Student: The target is a bacterial orphan protein.

Target sequence: MKYLLLIMLFSASTSFNAWANDEQNDELMLTIFLKHDQSKNLSEIKEILNNTNFYKHFPPEGATVESWKVMMGIGQVVTLRFPAALLPKVNLSIERYGWKAYSTEFYPTYNLYPIVKEEIKKARTNN

Starting binder: DERAKKYVKQQEGIIRSLIKMGFPEKAKKIIEGYQESLKSGELEEDYAPLLKEMLKEAKKELKKV

The predicted pose of the binder on its target:
């Protein structure tokens, strides 16, 4: 299943061009999983974040929050947009202030919906 | 230090993913950001050698594209 999804994304040459058109060459959109340690309750996590001043340092200046959601059973999912050169500060803020509370995973991201929206429109027009 | 190795491996993964997916200019900007962080002394002492080695290898990969 995951290889099928990769093949579908890789074969879409229009999505590569749309990604380049949708974002500035020097910007990165990054999705960050802040995965909850299941051995800790919410009160314990809040205490850790307060002690590290996590929200004072993350996201760092220069990063825009595109979305910040809970994925139930996993943790928080945050999508940031920022100049690619800012990545060291973004990741360091998580390492310094977040790793006591969370394990983390990082995925470069692009917005597929404008492409999909046009594909849906094409599929439903004059067909 | 395992913490430093984990941090550097995550940065390498992001850079290599961008190169592999055809975004070498974004990868180049990230590398430049880390080089600036190394020059300013912003990073912890045990991170710097691992970052320097990783950036050297990432630059090699970038030249292939």
């Amino acid at each position: 299943m995951k290889y099928l999804l990769l093949i579908m994304l890789f074969s879409a040459s229009t999505s590569f061009n749309a990604w380049a058109n949708d974002e500035q060459n020097d910007e990165l959109m990054l999705t960050i999983f802040l995965k909850h340690d299941q051995s800790k309750n919410l009160s314990e996590i809040k205490e850790i974040l307060n002690n590290t001043n996590f929200y004072k340092h993350f996201p760092p200046e220069g990063a825009t929050v595109e979305s910040w959601k809970v994925m139930m059973g996993i943790g928080q999912v945050v999508t940031l947009r920022f100049p690619a050169a800012l990545l060291p500060k973004v990741n360091l803020s998580i390492e310094r202030y977040g790793w006591k509370a969370y394990s983390t995973e990082f995925y470069p991201t692009y917005n597929l919906y404008p492409i999909v929206k046009e594909e849906i429109k094409k599929a439903r027009t004059n067909n | 230090d395992e913490r430093a190795k984990k941090y550097v491996k995550q940065q390498e993964g992001i850079i290599r993913s961008l190169i592999k997916m055809g975004f070498p200019e974004k990868a180049k900007k990230i590398i430049e950001g880390y080089q600036e962080s190394l020059k300013s002394g912003e990073l912890e002492e045990d991170y710097a050698p691992l970052l320097k080695e990783m950036l050297k290898e990432a630059k090699k990969e970038l030249k292939k594209v």

Tutor: Every structure and every verdict on binding here is computed rather than measured.

Student: The first candidate is E42D. The binder's E42, in a loop, hydrogen-bonds through its backbone to target R96. What happens?

Tutor: Predicted affinity stays about level, so the parent sequence stands. D42 lacks that bond and only grazes target L92, which suggests the bond matters little.

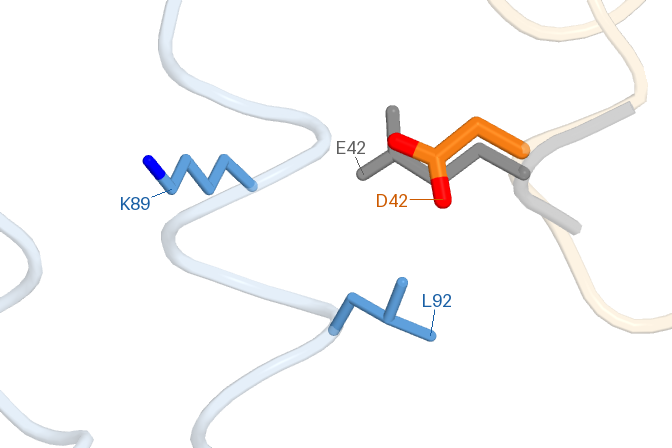
E42D beside target K89 and L92, with the old side chain gray, the new one orange and target residues blue. The close-ups each come from a single predicted structure, whose polar contacts are dashed; only those that persist from model to model count as bonds in the text.

Student: What about Q10L in helix 1? Q10 hydrogen-bonds to the backbone of target T104 and rests against F106.

Tutor: It is predicted to bind worse and is dropped. No reliable binding pose emerges, so the cause is unclear; leucine may fit poorly beside that polar backbone.

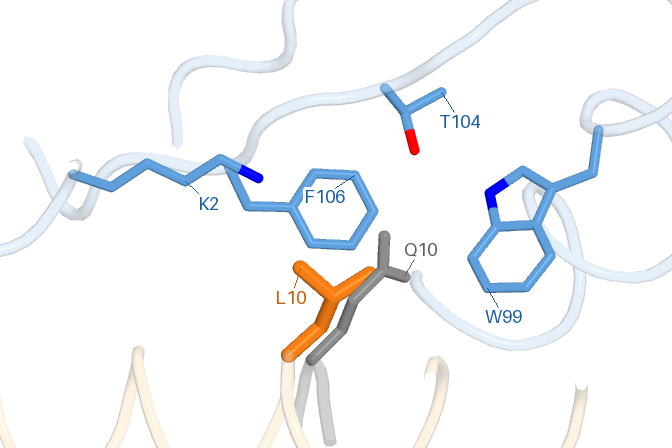
Q10L near target W99, T104 and F106.

Student: And E42G, at the loop position bonded to target R96?

Tutor: The predicted effect is neutral, and E42 stays. G42 brushes target L92, while binder E44 gains a salt bridge with target R96. The side chain at 42 seems dispensable.

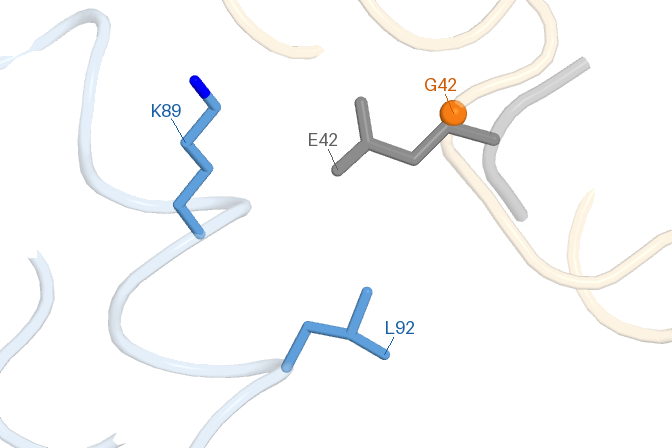
E42G near target K89 and L92.

Student: S17, in helix 1, hardly reaches target P108. How does S17E do?

Tutor: It performs about the same in silico and is not kept. E17 now lies against P108, and binder F23 meets target A20, but these additions apparently count for little.

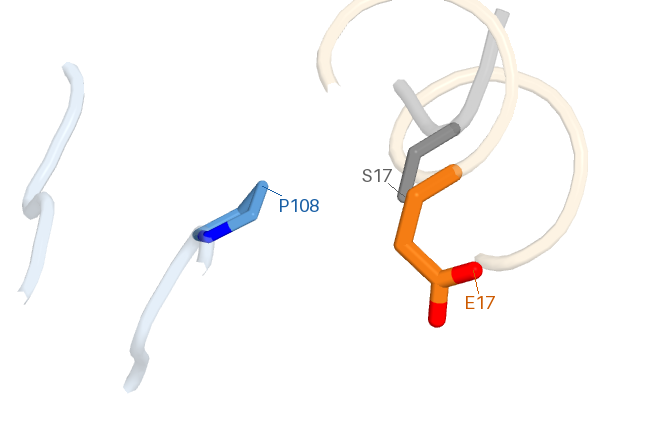
S17E beside target P108.

Student: Next is Y34F in helix 2, where the tyrosine sits against target P88.

Tutor: Predicted affinity rises, and Y34F enters the parent sequence. F34 keeps the P88 contact. The ring probably does the work, and this nonpolar spot may be more comfortable without a hydroxyl.

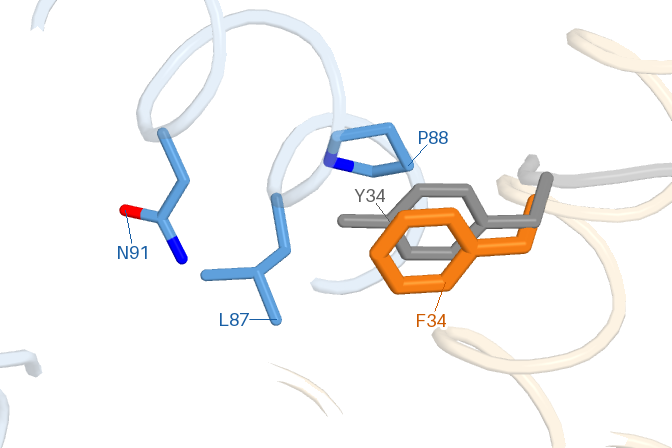
Y34F near target L87, P88 and N91.

Student: L18, in helix 1, nestles against target L28 and P108. What does L18Q do?

Tutor: The modelled interface deteriorates, so leucine stays. Q18 trades that packing for a hydrogen bond to target Y110. Binder R3 also loses its bonds to target E95, and binder K6 leaves target W99. A polar amide seems a poor substitute on this hydrophobic patch.

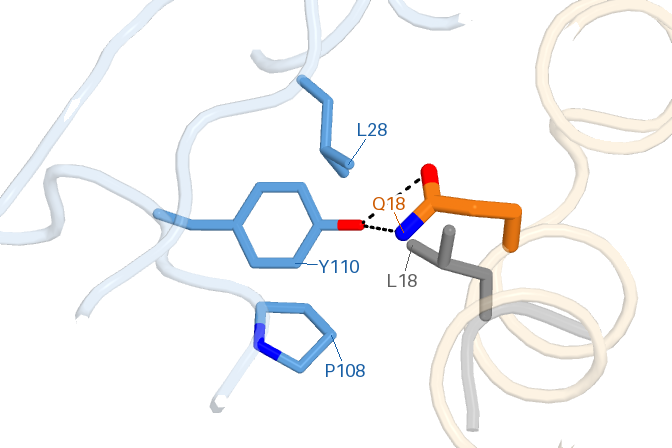
L18Q near target L28, P108 and Y110.

Student: Suppose helix 1 takes K6V, I14F and L18W together. On the target, K6 touches W99, I14 touches L30, L87 and F106, and L18 touches L28 and P108.

Tutor: Predicted affinity falls sharply, and the candidate is discarded. It has no dependable pose. The aromatic rings may overcrowd the hydrophobic patch, though no single change can be blamed.

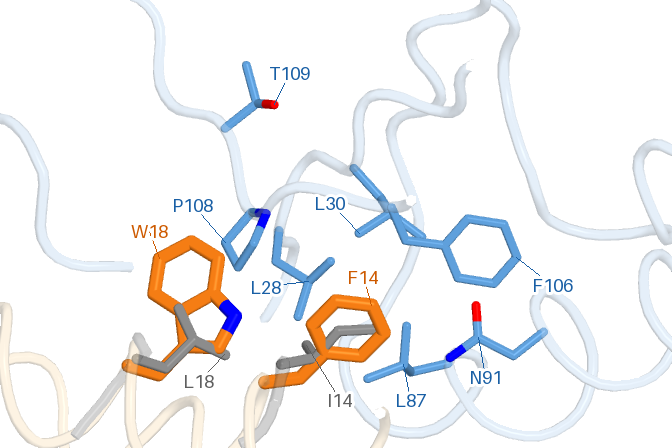
I14F and L18W among target L28, L30, L87, F106 and P108.

Student: Q11, in helix 1, lies against target N91 and hydrogen-bonds to it. What about Q11N?

Tutor: This candidate outperforms the parent sequence in silico and replaces it. N11 makes the same contacts, so they don't explain the gain. Perhaps the shorter amide gives up less flexibility to reach N91.

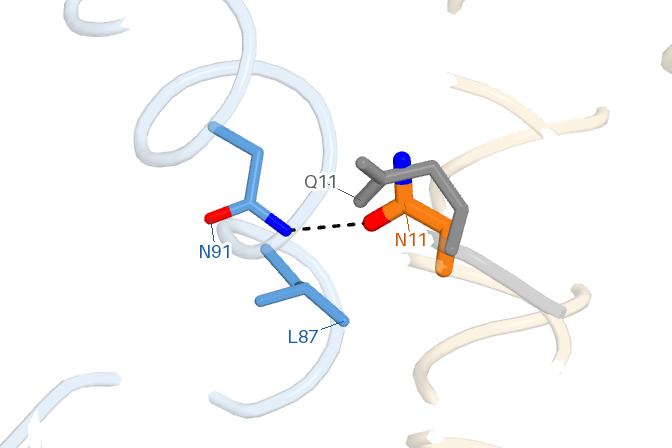
Q11N beside target L87 and N91.

Student: Now L18V comes with I30A, G33Y and S37A in helix 2. On the target, L18 meets L28 and P108, I30 meets A84 and L87, G33 skims A85 and P88, and S37 skims P88.

Tutor: The predicted effect is strongly negative, and none is kept. The binder cannot be placed with confidence. Trimming L18 and I30 may leave gaps, while tyrosine may crowd position 33.

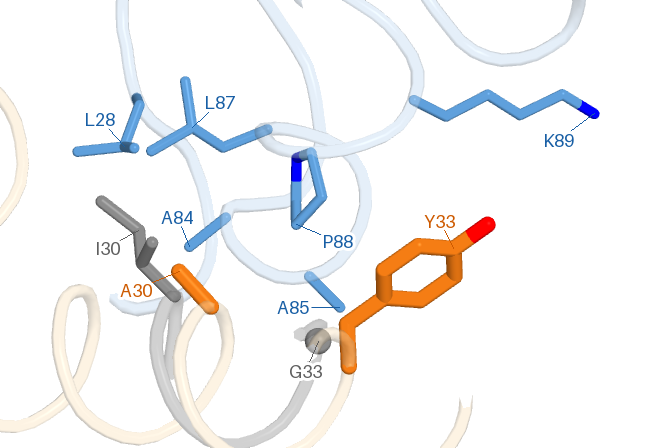
I30A and G33Y near target A84, A85, L87 and P88.

Student: What about K6H alone, where the lysine lies on target W99?

Tutor: It is predicted to bind far worse, so K6 remains. H6 still touches W99, leaving no clear explanation in the contacts. An aliphatic chain may suit that ring better than an imidazole does.

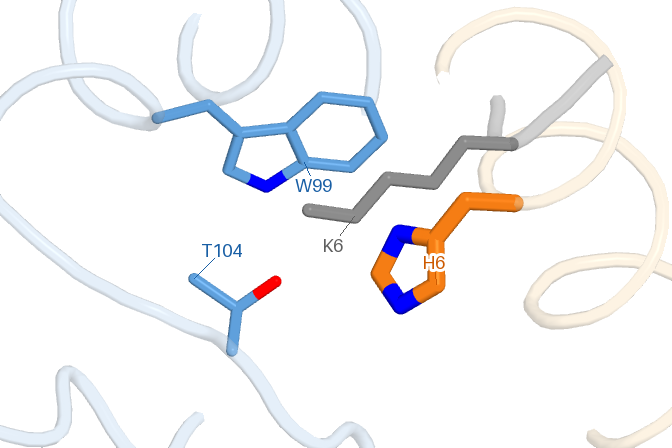
K6H beside target W99 and T104.

Student: Another candidate combines F23L, K29Q, I30N and E44M. Loop residue F23 touches target Y110; in helix 2, K29 meets target D26 and I30 meets A84 and L87; loop residue E44 grazes target R96.

Tutor: It underperforms badly in silico and is set aside, with no trustworthy pose. A polar asparagine facing A84 and L87 is a plausible cause, but its effect is not isolated.

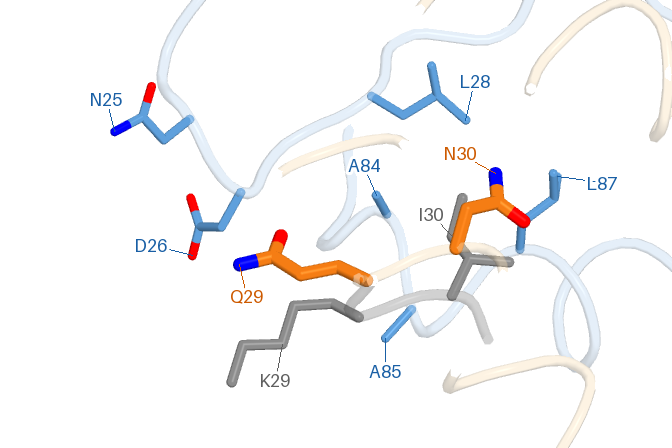
I30N and K29Q near target D26, A84 and L87.

Student: How about K6I, Q10V, E25H and Y47N? K6 contacts target W99, and Q10 target T104 and F106. E25, in helix 2, just reaches target N25, and Y47, in helix 3, hydrogen-bonds to target E95.

Tutor: Predicted affinity is essentially unchanged, and the parent sequence stays. I6, V10 and N47 keep target W99, F106 and E95 respectively, though the T104 bond goes. H25 adds hydrogen bonds with target E23 and D26. Gains and losses may cancel.

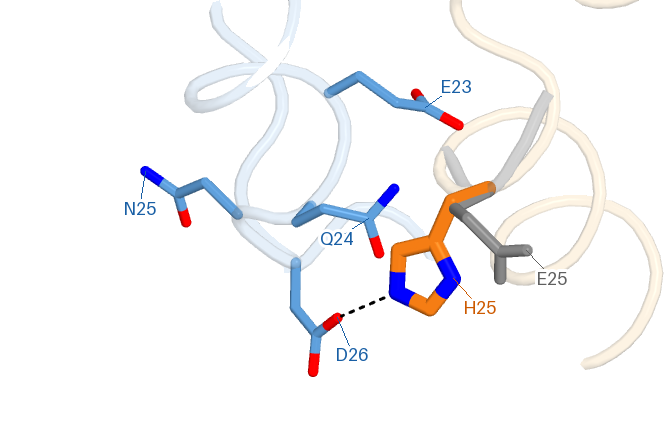
E25H beside target E23, Q24, N25 and D26.

Student: And N11D, at the binder's hydrogen bond to target N91?

Tutor: Predicted affinity falls steeply, so N11 is retained. No convincing pose appears. Aspartate is nearly the same size but is charged and cannot donate a side-chain hydrogen bond, suggesting that this site prefers a neutral amide.

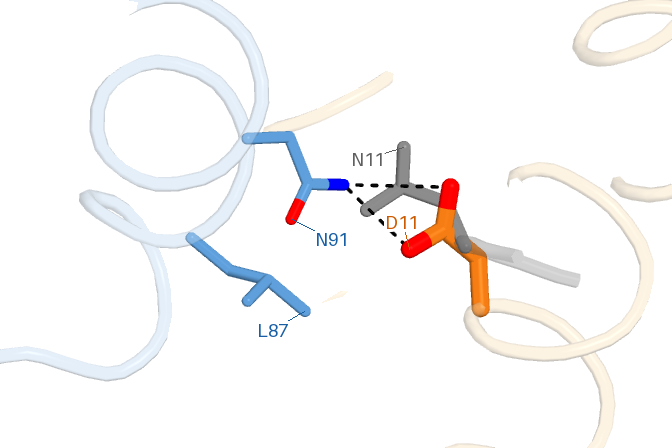
N11D beside target L87 and N91.

Student: Next come R3V, Y7E and K29V. In helix 1, R3 forms a salt bridge and hydrogen bond with target E95 and touches W99. Y7 bonds to target P88's backbone and covers N91, L92 and E95. K29 touches target D26.

Tutor: The candidate is predicted to bind much worse and is rejected. Its placement is uncertain. Removing arginine and introducing glutamate near E95 could turn attraction into repulsion, besides sacrificing the aromatic packing.

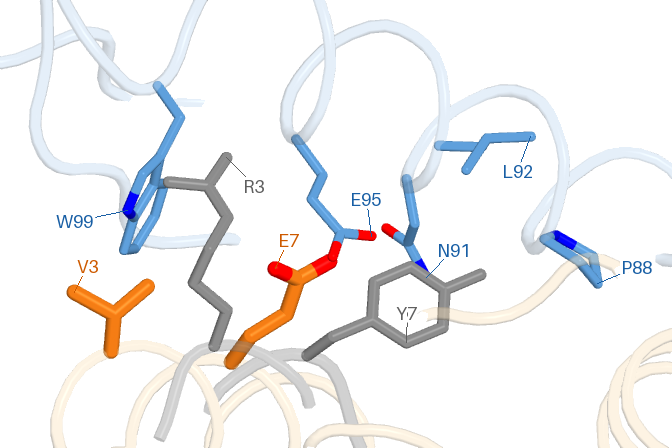
Y7E and R3V near target N91, L92, E95 and W99.

Student: What of K6Q, I14A, K29R and F34W? The target partners are W99 for K6; L30, L87 and F106 for I14; D26 for K29; and P88 for F34.

Tutor: The modelled interface deteriorates severely, and nothing carries forward. The binder shifts: Q6 has no stable contact, and A14 touches only target P108. R29 gains a salt bridge to target D26, and W34 also reaches target N91. Lost packing at 14 may outweigh those additions, though the changes cannot be separated.

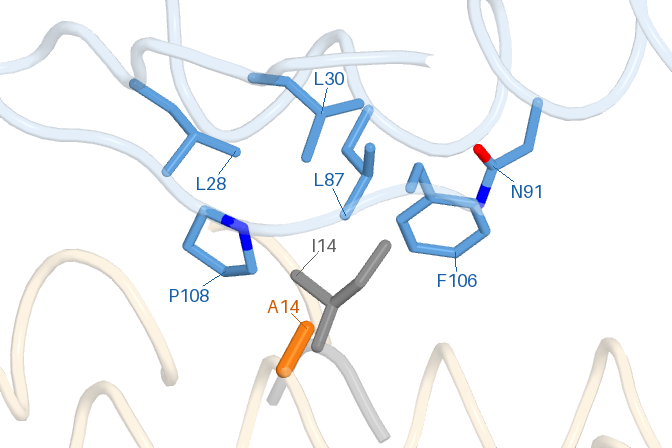
I14A among target L30, L87, F106 and P108.

Student: Consider Q10D, P24A and E44P. Q10 bonds to target T104 and touches F106, P24 in helix 2 has no lasting target contact, and E44 grazes target R96.

Tutor: The predicted effect is positive, and all three join the parent sequence. D10 keeps F106 without the T104 bond, so that bond appears optional. A24 remains out of contact, P44 takes over from binder L43 against target L92, and binder K26 gains packing with target E27 and L28. Proline may steady the loop, but the credit cannot be assigned.

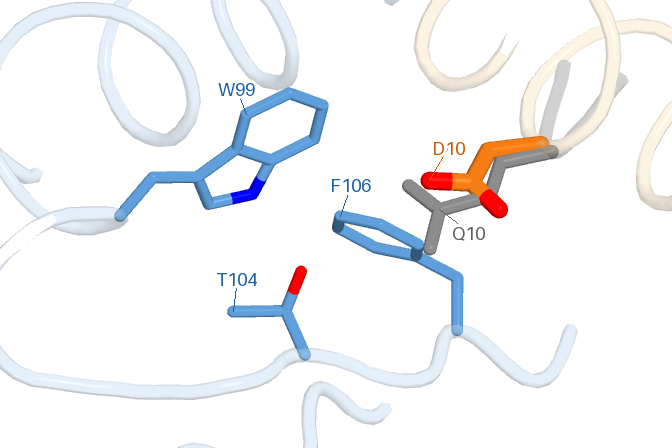
Q10D near target W99, T104 and F106.

Student: Then Y7F, S17T, E25R and K29L? Y7 bonds to target P88's backbone and touches N91 and L92. S17 skims target P108, E25 has no settled partner, and K29 forms a salt bridge with target D26.

Tutor: This candidate is predicted to bind better and becomes the parent sequence. F7 covers target N91, L92 and E95, and T17 settles on P108. R25 touches target Q24 and takes over the D26 salt bridge, while L29 lies against target D26 and A84. The set may add packing while preserving the charge pair.

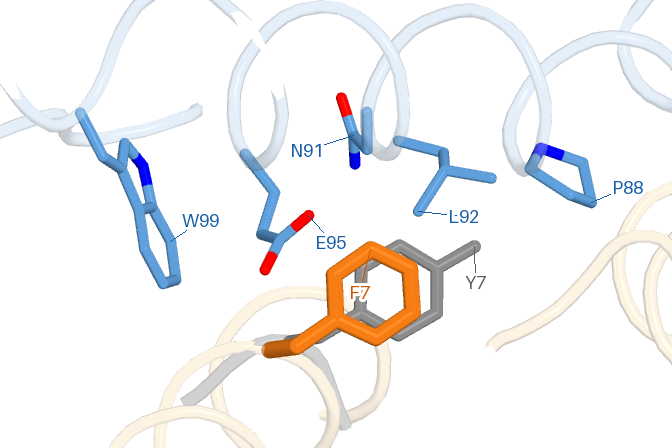
Y7F near target P88, N91, L92 and E95.

Student: What does G33F do, where helix 2 lightly brushes target A85 and P88?

Tutor: It underperforms by a wide margin in silico, so glycine stays. F33 presses on target A84 and A85, but binder L29 loses A84, and binder K26 loses its packing against target D22 and its bond to N25. The ring probably disturbs how helix 2 sits, consistent with the earlier candidate containing G33Y.

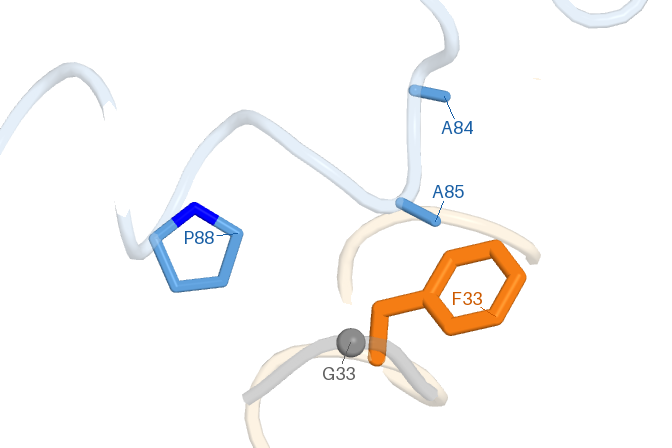
G33F beside target A84, A85 and P88.

Student: Which candidate is best overall?

Tutor: The one carrying Y7F, Q10D, Q11N, S17T, P24A, E25R, K29L, Y34F and E44P. It is predicted to bind far better than the starting binder, with a confidently modelled interface.

Final binder: DERAKKFVKDNEGIIRTLIKMGFARKAKLIIEGFQESLKSGELPEDYAPLLKEMLKEAKKELKKV

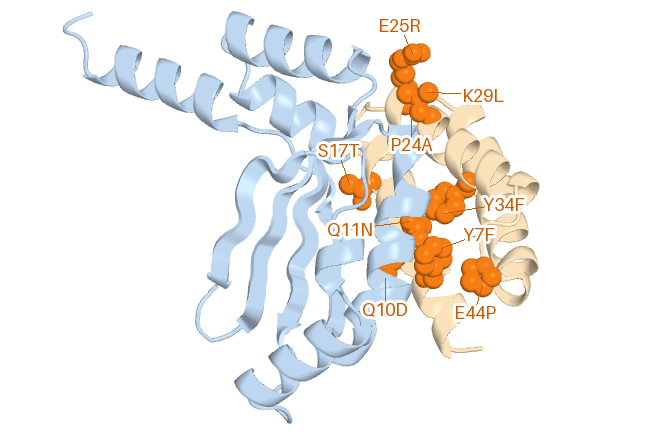
The final complex, with the target pale blue, the binder pale orange and side chains that differ from the start as orange spheres.

Student: So what does this target want from a binder?

Tutor: The predictions favor medium-sized hydrophobic side chains at binder positions 14, 18 and 30, covering target L28, L30, A84, L87, F106 and P108, although only 18 is changed on its own. They favor phenylalanine at 34 against target P88 and a short neutral amide at 11 for target N91.

Around that center, the favored binder has R3 paired with target E95, an aromatic ring at 7 over target L92, and an aliphatic stretch such as lysine's at 6 on target W99. Its R25 and K26 offer positive charges to target D26 and D22. Position 42 is tolerant.

The predictions argue against aspartate at 11, glutamine at 18, histidine at 6, leucine at 10 and bulk at 33. Less certainly, since the evidence comes from combined changes, they discourage resizing I14, making I30 small or polar, and placing negative charge at 7.